Engineer: Which surface of the DUF427 domain-containing protein from Ferroplasma sp. does this nanobody cover?

Target: MVHKIDYEKNGHHITVSPLKGRIKITLDGNTLAESTHALELKEDGYEKVYYIPLKDVKAEVIRSGTRTVCHYKGKASYYSMKLNDRIVKDAIWQYSDPSPEFTVLKDYVSFYTKNIDHVEISEE

Starting nanobody: QVQLQESGGGLVQPGGSLRLSCAASGDVFSINAVGWYRQSPGKQRELVATIDLGPPGTHVYSVKGRFTISRENAKNAWYLQMNSLKPEDTGVYYCHAIDNFWEDSWGQGTQVTVSS

Here is the predicted structure of the unmutated complex.
């Protein structure tokens, strides 16, 4: 079953589709997340973003007080990540109160690329 | 708390241009999004343009190509440039901010009248 979104407004285009296969995200040899239920989000003006179910995050996370908003995707909250006795502040975001068009994202998170070493995608 | 003050409204002829300003004071570093809304007589307040800081990065949105929102960080100010104005653009224009607790702040509004 595919929860594909194909959103367009005033020439701004966003798609969300299931990522086939297994995704694994690592930093310094540590698995941060691993899932067969990830989503791929493509948005004009941005690099492709992978969304992973929050339940599939393996890194130790701390809910942050930081909150932001995107007019298209909704309200975003953040997690800091605890890794090897250091804290990576606001490394992970979640559209925890998404716009109606993007409710599929509610229970998913994504990582800022500067806070990961490798994204591995393998066929399942 | 954030306080917002709009300026730059007034009377302008059709085809003219106008630049609205929104100055923020108070806890300005907590601001995540600023938008411009307008309210025409007898209608509900409607979105015109936004600039927000949602992930993965800054988003800029405008309902009409004739309108452009911009930000001047040094002054904690946001602008709405309105070009090729039409009589239907007449209304009260409001600056709107959302902070890092998702709490709204509104300015008092500035009147824009497009008429000969």

Analyst: It covers the target's stretch from Arg67 to Lys73 and an aromatic patch including Tyr46, Tyr78, Trp93 and Tyr95. All structures and binding outcomes here are computed, not measured. Numbering is sequential along each chain, without an antibody scheme.

Engineer: What is the expected effect of Asp52→Tyr, in the binder's CDR2?

Analyst: It is expected to diminish binding. Aspartate lies against target Val69, Cys70 and His71 and hydrogen-bonds to the His71 backbone. Tyrosine loses that bond and the Val69 contact, which its ring apparently cannot repay.

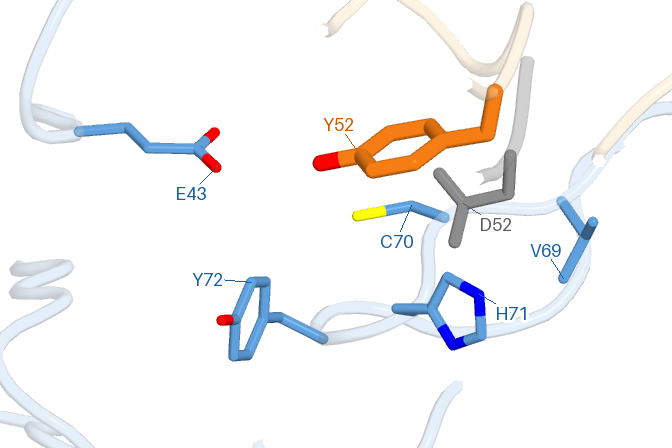
Asp52→Tyr near target Val69, Cys70 and His71, with the old side chain gray, the new one orange and target residues blue. Here and below, any dashes link polar atoms that lie close in one sampled model; some don't hold up in repeat predictions, and the text doesn't count them.

Engineer: Should we expect improvement from Thr58→Val, in the same loop?

Analyst: No, expect no meaningful change. Position 58 loses its backbone hydrogen bond to target Tyr46, but binder Gly54 and Gly57 gain bonds to target Thr68 and Tyr112, respectively, perhaps compensating.

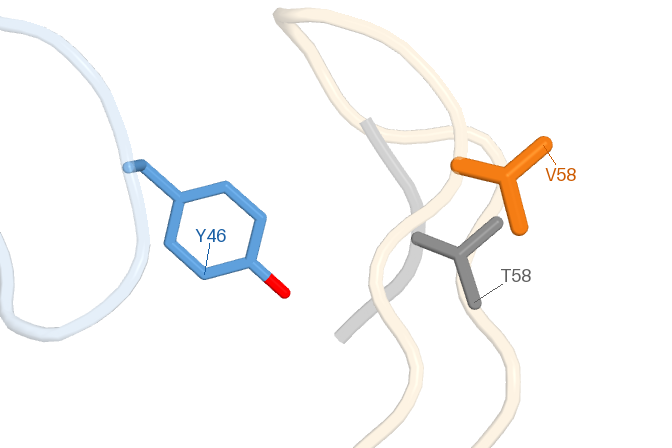
Thr58→Val beside target Tyr46.

Engineer: Is binding gained or reduced with Asn32→Gln/Pro55→Lys/Gly57→Leu?

Analyst: Greatly reduced, in the prediction. In the incumbent, our best design so far, CDR1's Asn32 bonds to the target's Arg67 backbone, and CDR2's Pro55 nestles against target Ala76, Tyr78, Trp93 and Tyr95. The variant cannot be placed reliably, and this design alone cannot apportion blame.

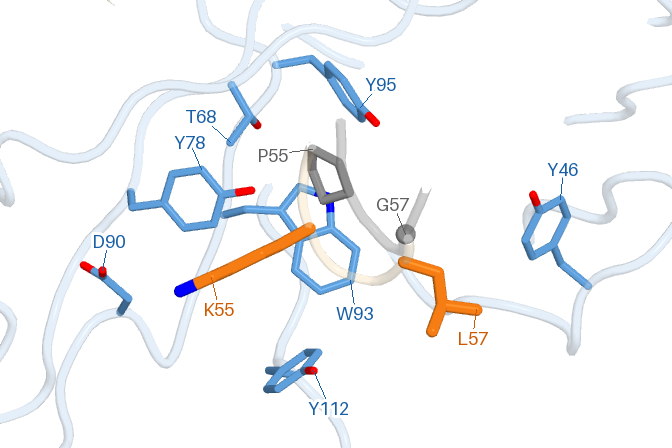
Pro55→Lys/Gly57→Leu near target Tyr46, Tyr78 and Trp93.

Engineer: What should Gly54→Pro/Asn100→Glu do?

Analyst: It is expected to weaken binding. Binder Gly54 shares a backbone hydrogen bond with target Val69, while CDR3's Asn100 only grazes target Arg67. Proline lacks an amide hydrogen and restricts the backbone, a possible cause, but the new pose is uncertain.

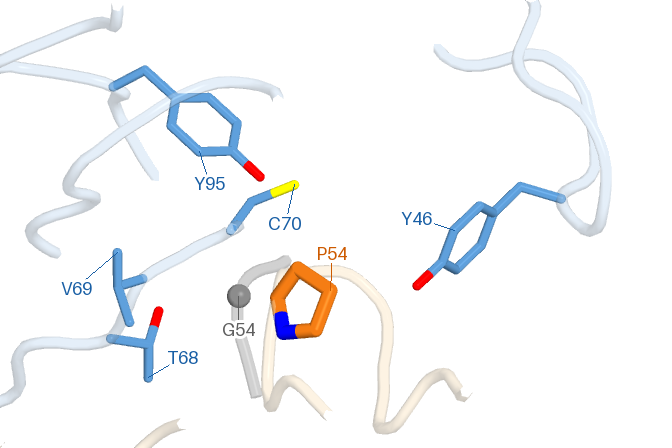
Gly54→Pro near target Thr68, Val69 and Cys70.

Engineer: Would Pro55→Asn improve the binder?

Analyst: No, expect a steep decline. No dependable pose emerges. A flexible, polar side chain probably replaces neither proline's fit against the target's aromatic rings nor its shaping of the loop.

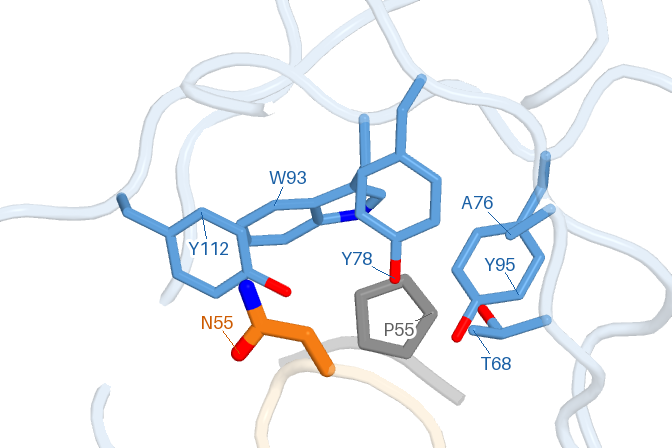
Pro55→Asn laid onto the incumbent's pose, near target Tyr78, Trp93 and Tyr95.

Engineer: Is binding gained or reduced with Pro55→Lys alone?

Analyst: Predicted binding is sharply reduced, again without a trustworthy pose. A long, charged chain seems ill suited to that aromatic patch. This substitution could by itself account for the earlier triple's decline.

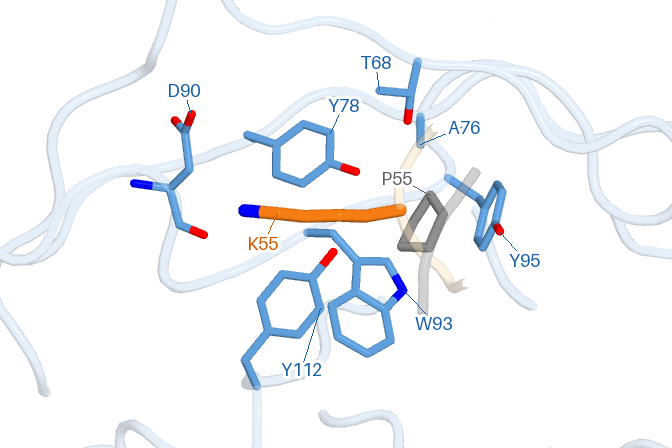
Pro55→Lys laid onto the incumbent's pose, near target Tyr78, Asp90 and Trp93.

Engineer: What do you expect from Ala33→Met/Pro56→Ala/Phe101→Tyr, one in each CDR?

Analyst: Essentially no effect on predicted binding. Methionine reaches target Val69 and His71, while alanine gives up proline's packing against target Tyr46 and Trp93. Either ring at 101 merely brushes target Arg67. Gains and losses may cancel.

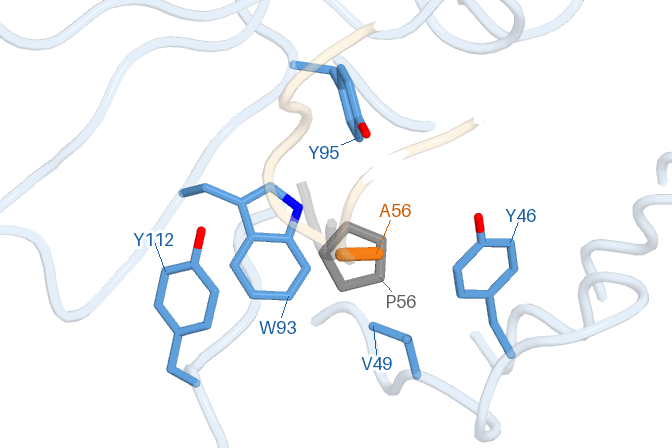
Pro56→Ala near target Tyr46 and Trp93.

Engineer: If we introduce Ala33→Gly/Thr58→Tyr/Ile98→Pro, should the binder improve?

Analyst: No, expect a large decline. The incumbent's Ile98, in CDR3, rests on target Val69, which binder Ala33 also skims, and its Thr58 bonds to target Tyr46. Glycine and proline might remove hydrophobic cover or disturb the fold, but without a credible pose the cause stays open.

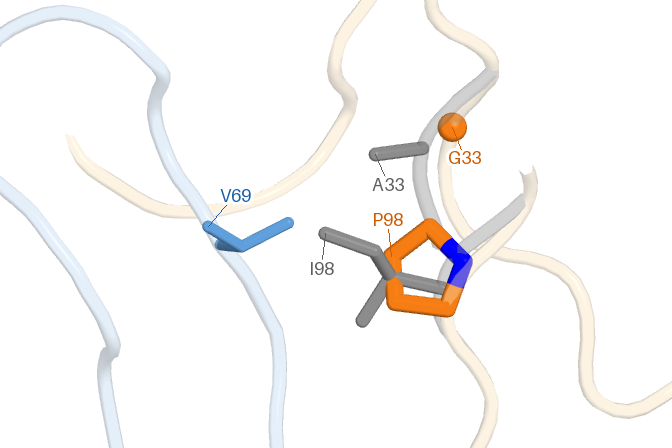
Ala33→Gly/Ile98→Pro laid onto the incumbent's pose, beside target Val69.

Engineer: Does Thr50→Ser/Pro56→Asn gain or lose binding?

Analyst: Neither; the prediction is about unchanged. Serine settles against target His71, and asparagine keeps target Trp93 while trading Tyr46 for Tyr112. Other contacts come and go, including the loss of binder Pro55's bond to target Tyr95. Proline appears more dispensable at 56 than at 55.

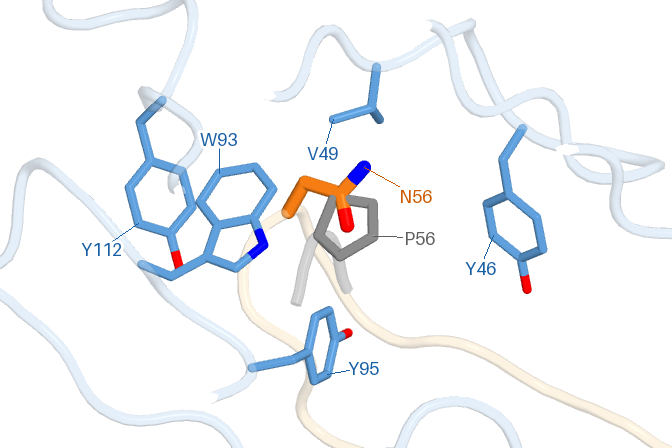
Pro56→Asn near target Tyr46, Trp93 and Tyr112.

Engineer: What is the expected effect of Gly54→Phe/Pro55→Arg?

Analyst: Much weaker predicted binding, with no reliable placement. Arginine may disrupt proline's aromatic contacts as lysine seems to, and phenylalanine may crowd the backbone's approach to target Val69.

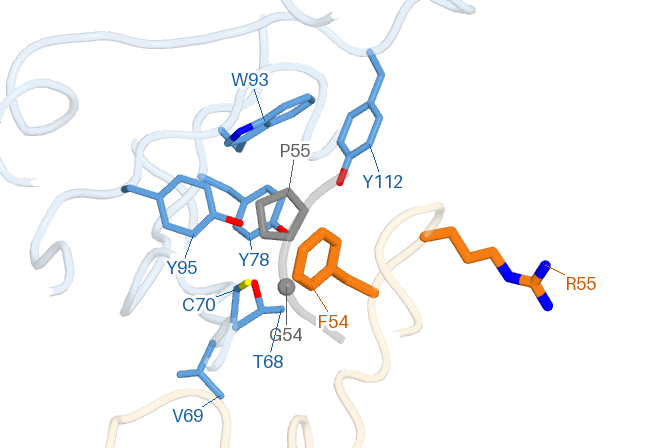
Gly54→Phe/Pro55→Arg laid onto the incumbent's pose, near target Val69, Tyr78 and Trp93.

Engineer: Should Leu53→Ile/Gly54→Leu/Pro55→Asp bring improvement?

Analyst: No, expect a severe drop. Binder Leu53 has only glancing contacts, and the variant's contacts are unresolved. Bulk at 54 and a carboxylate against the target's aromatic patch are both plausible costs.

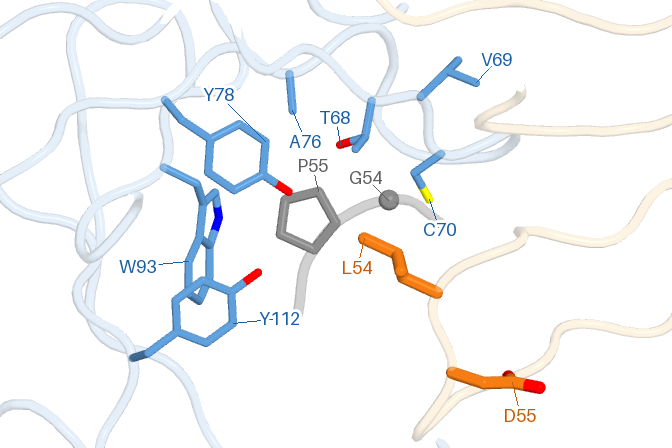
Gly54→Leu/Pro55→Asp laid onto the incumbent's pose, near target Val69, Tyr78 and Trp93.

Engineer: Is binding gained or reduced with Leu53→Glu/Gly54→Ser/Pro56→Glu?

Analyst: Gained, by prediction, and this becomes the incumbent. Binder Glu56 keeps proline's contact with target Tyr46, hydrogen-bonds to target Tyr51 and Tyr95, and forms a salt bridge with target Lys73. Those partners plausibly outweigh repulsion from nearby target Glu43. Binder Ser54 leans on target Cys70 in place of glycine's backbone bond, while binder Glu53 stays peripheral. The backbone bond from binder Pro55 moves from target Tyr95 to Tyr112. The three substitutions share the credit.

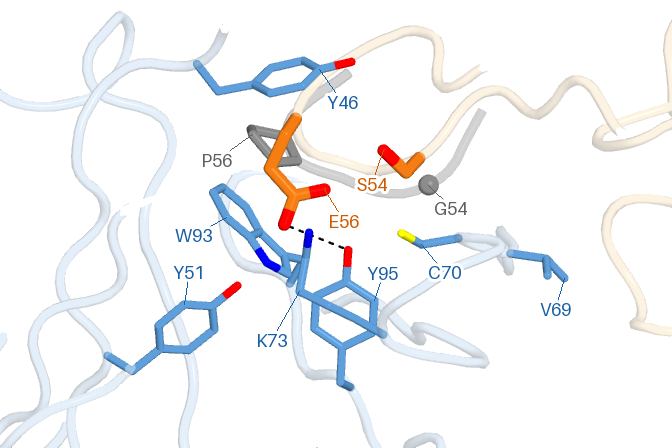
Gly54→Ser/Pro56→Glu near target Tyr51, Cys70, Lys73 and Tyr95.

Engineer: From there, what should Ser54→Arg/Glu56→Asp do?

Analyst: It is expected to diminish binding greatly. Arginine finds no lasting partner, and aspartate touches target Tyr112, losing glutamate's hydrogen bonds and salt bridge. The pose shifts, and binder Pro55 loses several contacts. Aspartate may be too short, arginine too large, or both.

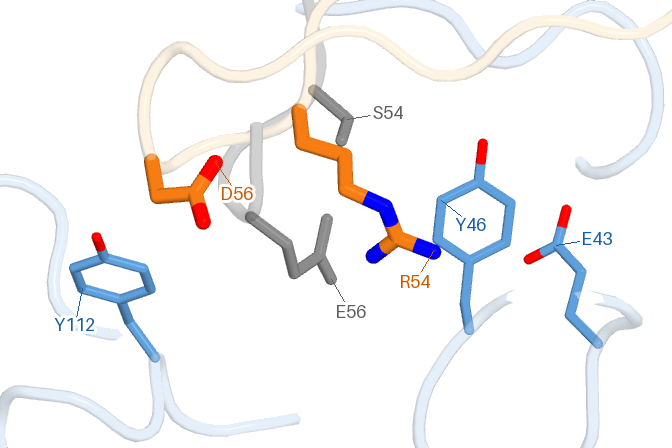
Ser54→Arg/Glu56→Asp near target Glu43, Tyr46 and Tyr112, with the old binder laid onto the new pose.

Engineer: Would Ala33→Tyr improve the incumbent?

Analyst: Yes, improvement is expected, and it carries forward. Alanine scarcely reaches target Val69, whereas tyrosine lies against it. Covering that hydrophobic side chain probably outweighs the lost packing between binder His59 and target Glu43.

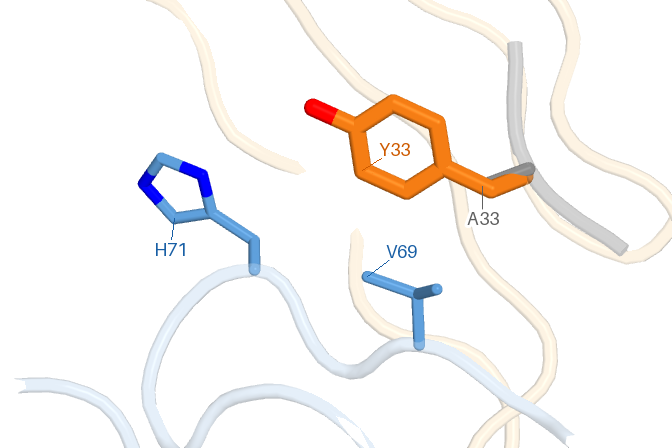
Ala33→Tyr near target Val69 and His71.

Engineer: Is binding gained or reduced with Asp99→Asn/Asp104→Glu, in CDR3?

Analyst: Predicted binding is gained, so both join the incumbent. The contacts don't explain it. Position 99 still only grazes target Arg67, 104 has no stable partner, and binder Asn32 loses a bond to the target's Val69 backbone.

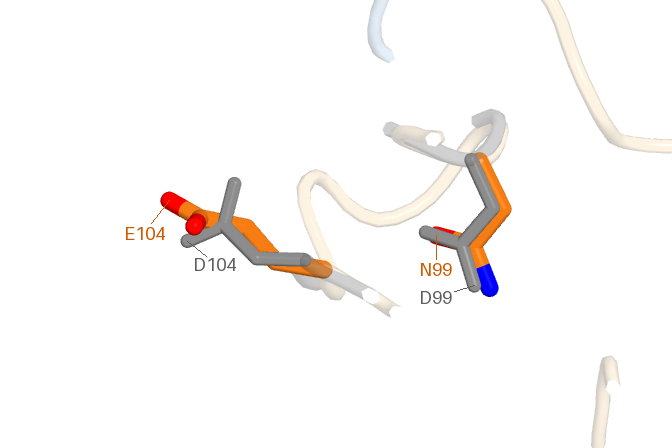
Asp99→Asn/Asp104→Glu, with no target residue close enough to draw.

Engineer: What is the expected effect of Asp52→Ser/His59→Phe?

Analyst: Binding is expected to fall steeply. Serine bonds to the target backbone at Val69 instead of His71 and loses aspartate's packing. Phenylalanine lies against target His12, Glu43, Tyr46, Cys70 and Tyr72, but cannot reproduce histidine's hydrogen bond to Glu43. Broader packing seems a poor exchange for these polar contacts, though neither substitution is isolated.

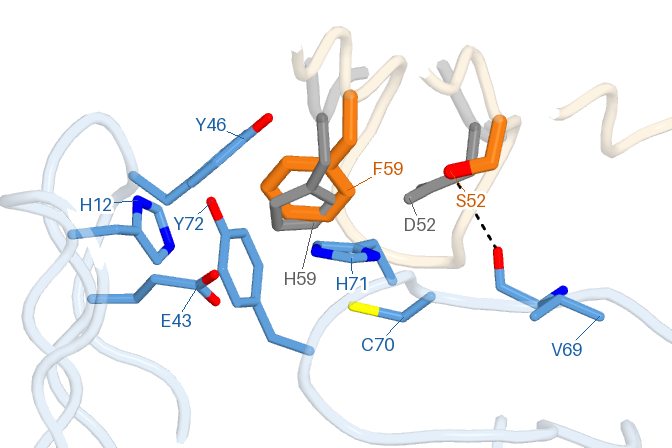
Asp52→Ser/His59→Phe near target Glu43, Tyr46, Val69 and His71.

Engineer: Which design is best overall?

Analyst: The one carrying Ala33→Tyr/Leu53→Glu/Gly54→Ser/Pro56→Glu/Asp99→Asn/Asp104→Glu. It is predicted to bind far better than the start, with a confidently modelled interface.

Final nanobody: QVQLQESGGGLVQPGGSLRLSCAASGDVFSINYVGWYRQSPGKQRELVATIDESPEGTHVYSVKGRFTISRENAKNAWYLQMNSLKPEDTGVYYCHAINNFWEESWGQGTQVTVSS

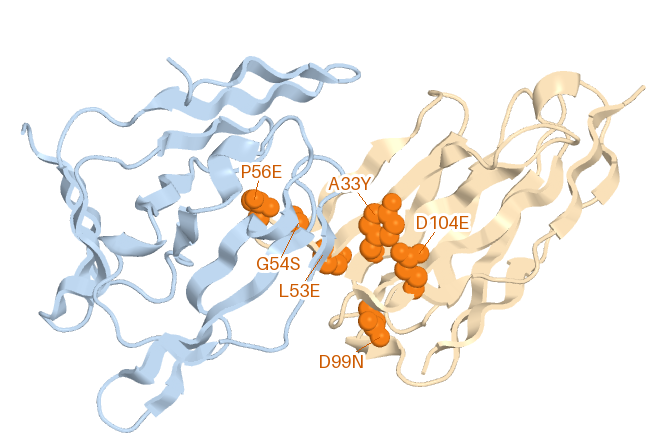
The final complex, with the target pale blue, the binder pale orange and side chains that differ from the start as orange spheres.

Engineer: What does this target want from a binder?

Analyst: The predictions favor an interface centered on CDR2: proline at 55 against the aromatic patch, a small residue at 54, and glutamate at 56 reaching target Tyr51, Lys73 and Tyr95. They favor keeping binder Asp52 and His59 for their hydrogen bonds, with tyrosine at 33 covering target Val69. Binder Asn32, Ile98 and Trp102 also hold the target's Arg67 to Val69 stretch, though none is varied alone. They argue against asparagine or lysine at 55 and tyrosine at 52 and, from combined substitutions only, against bulk or proline at 54 and a shorter acid at 56.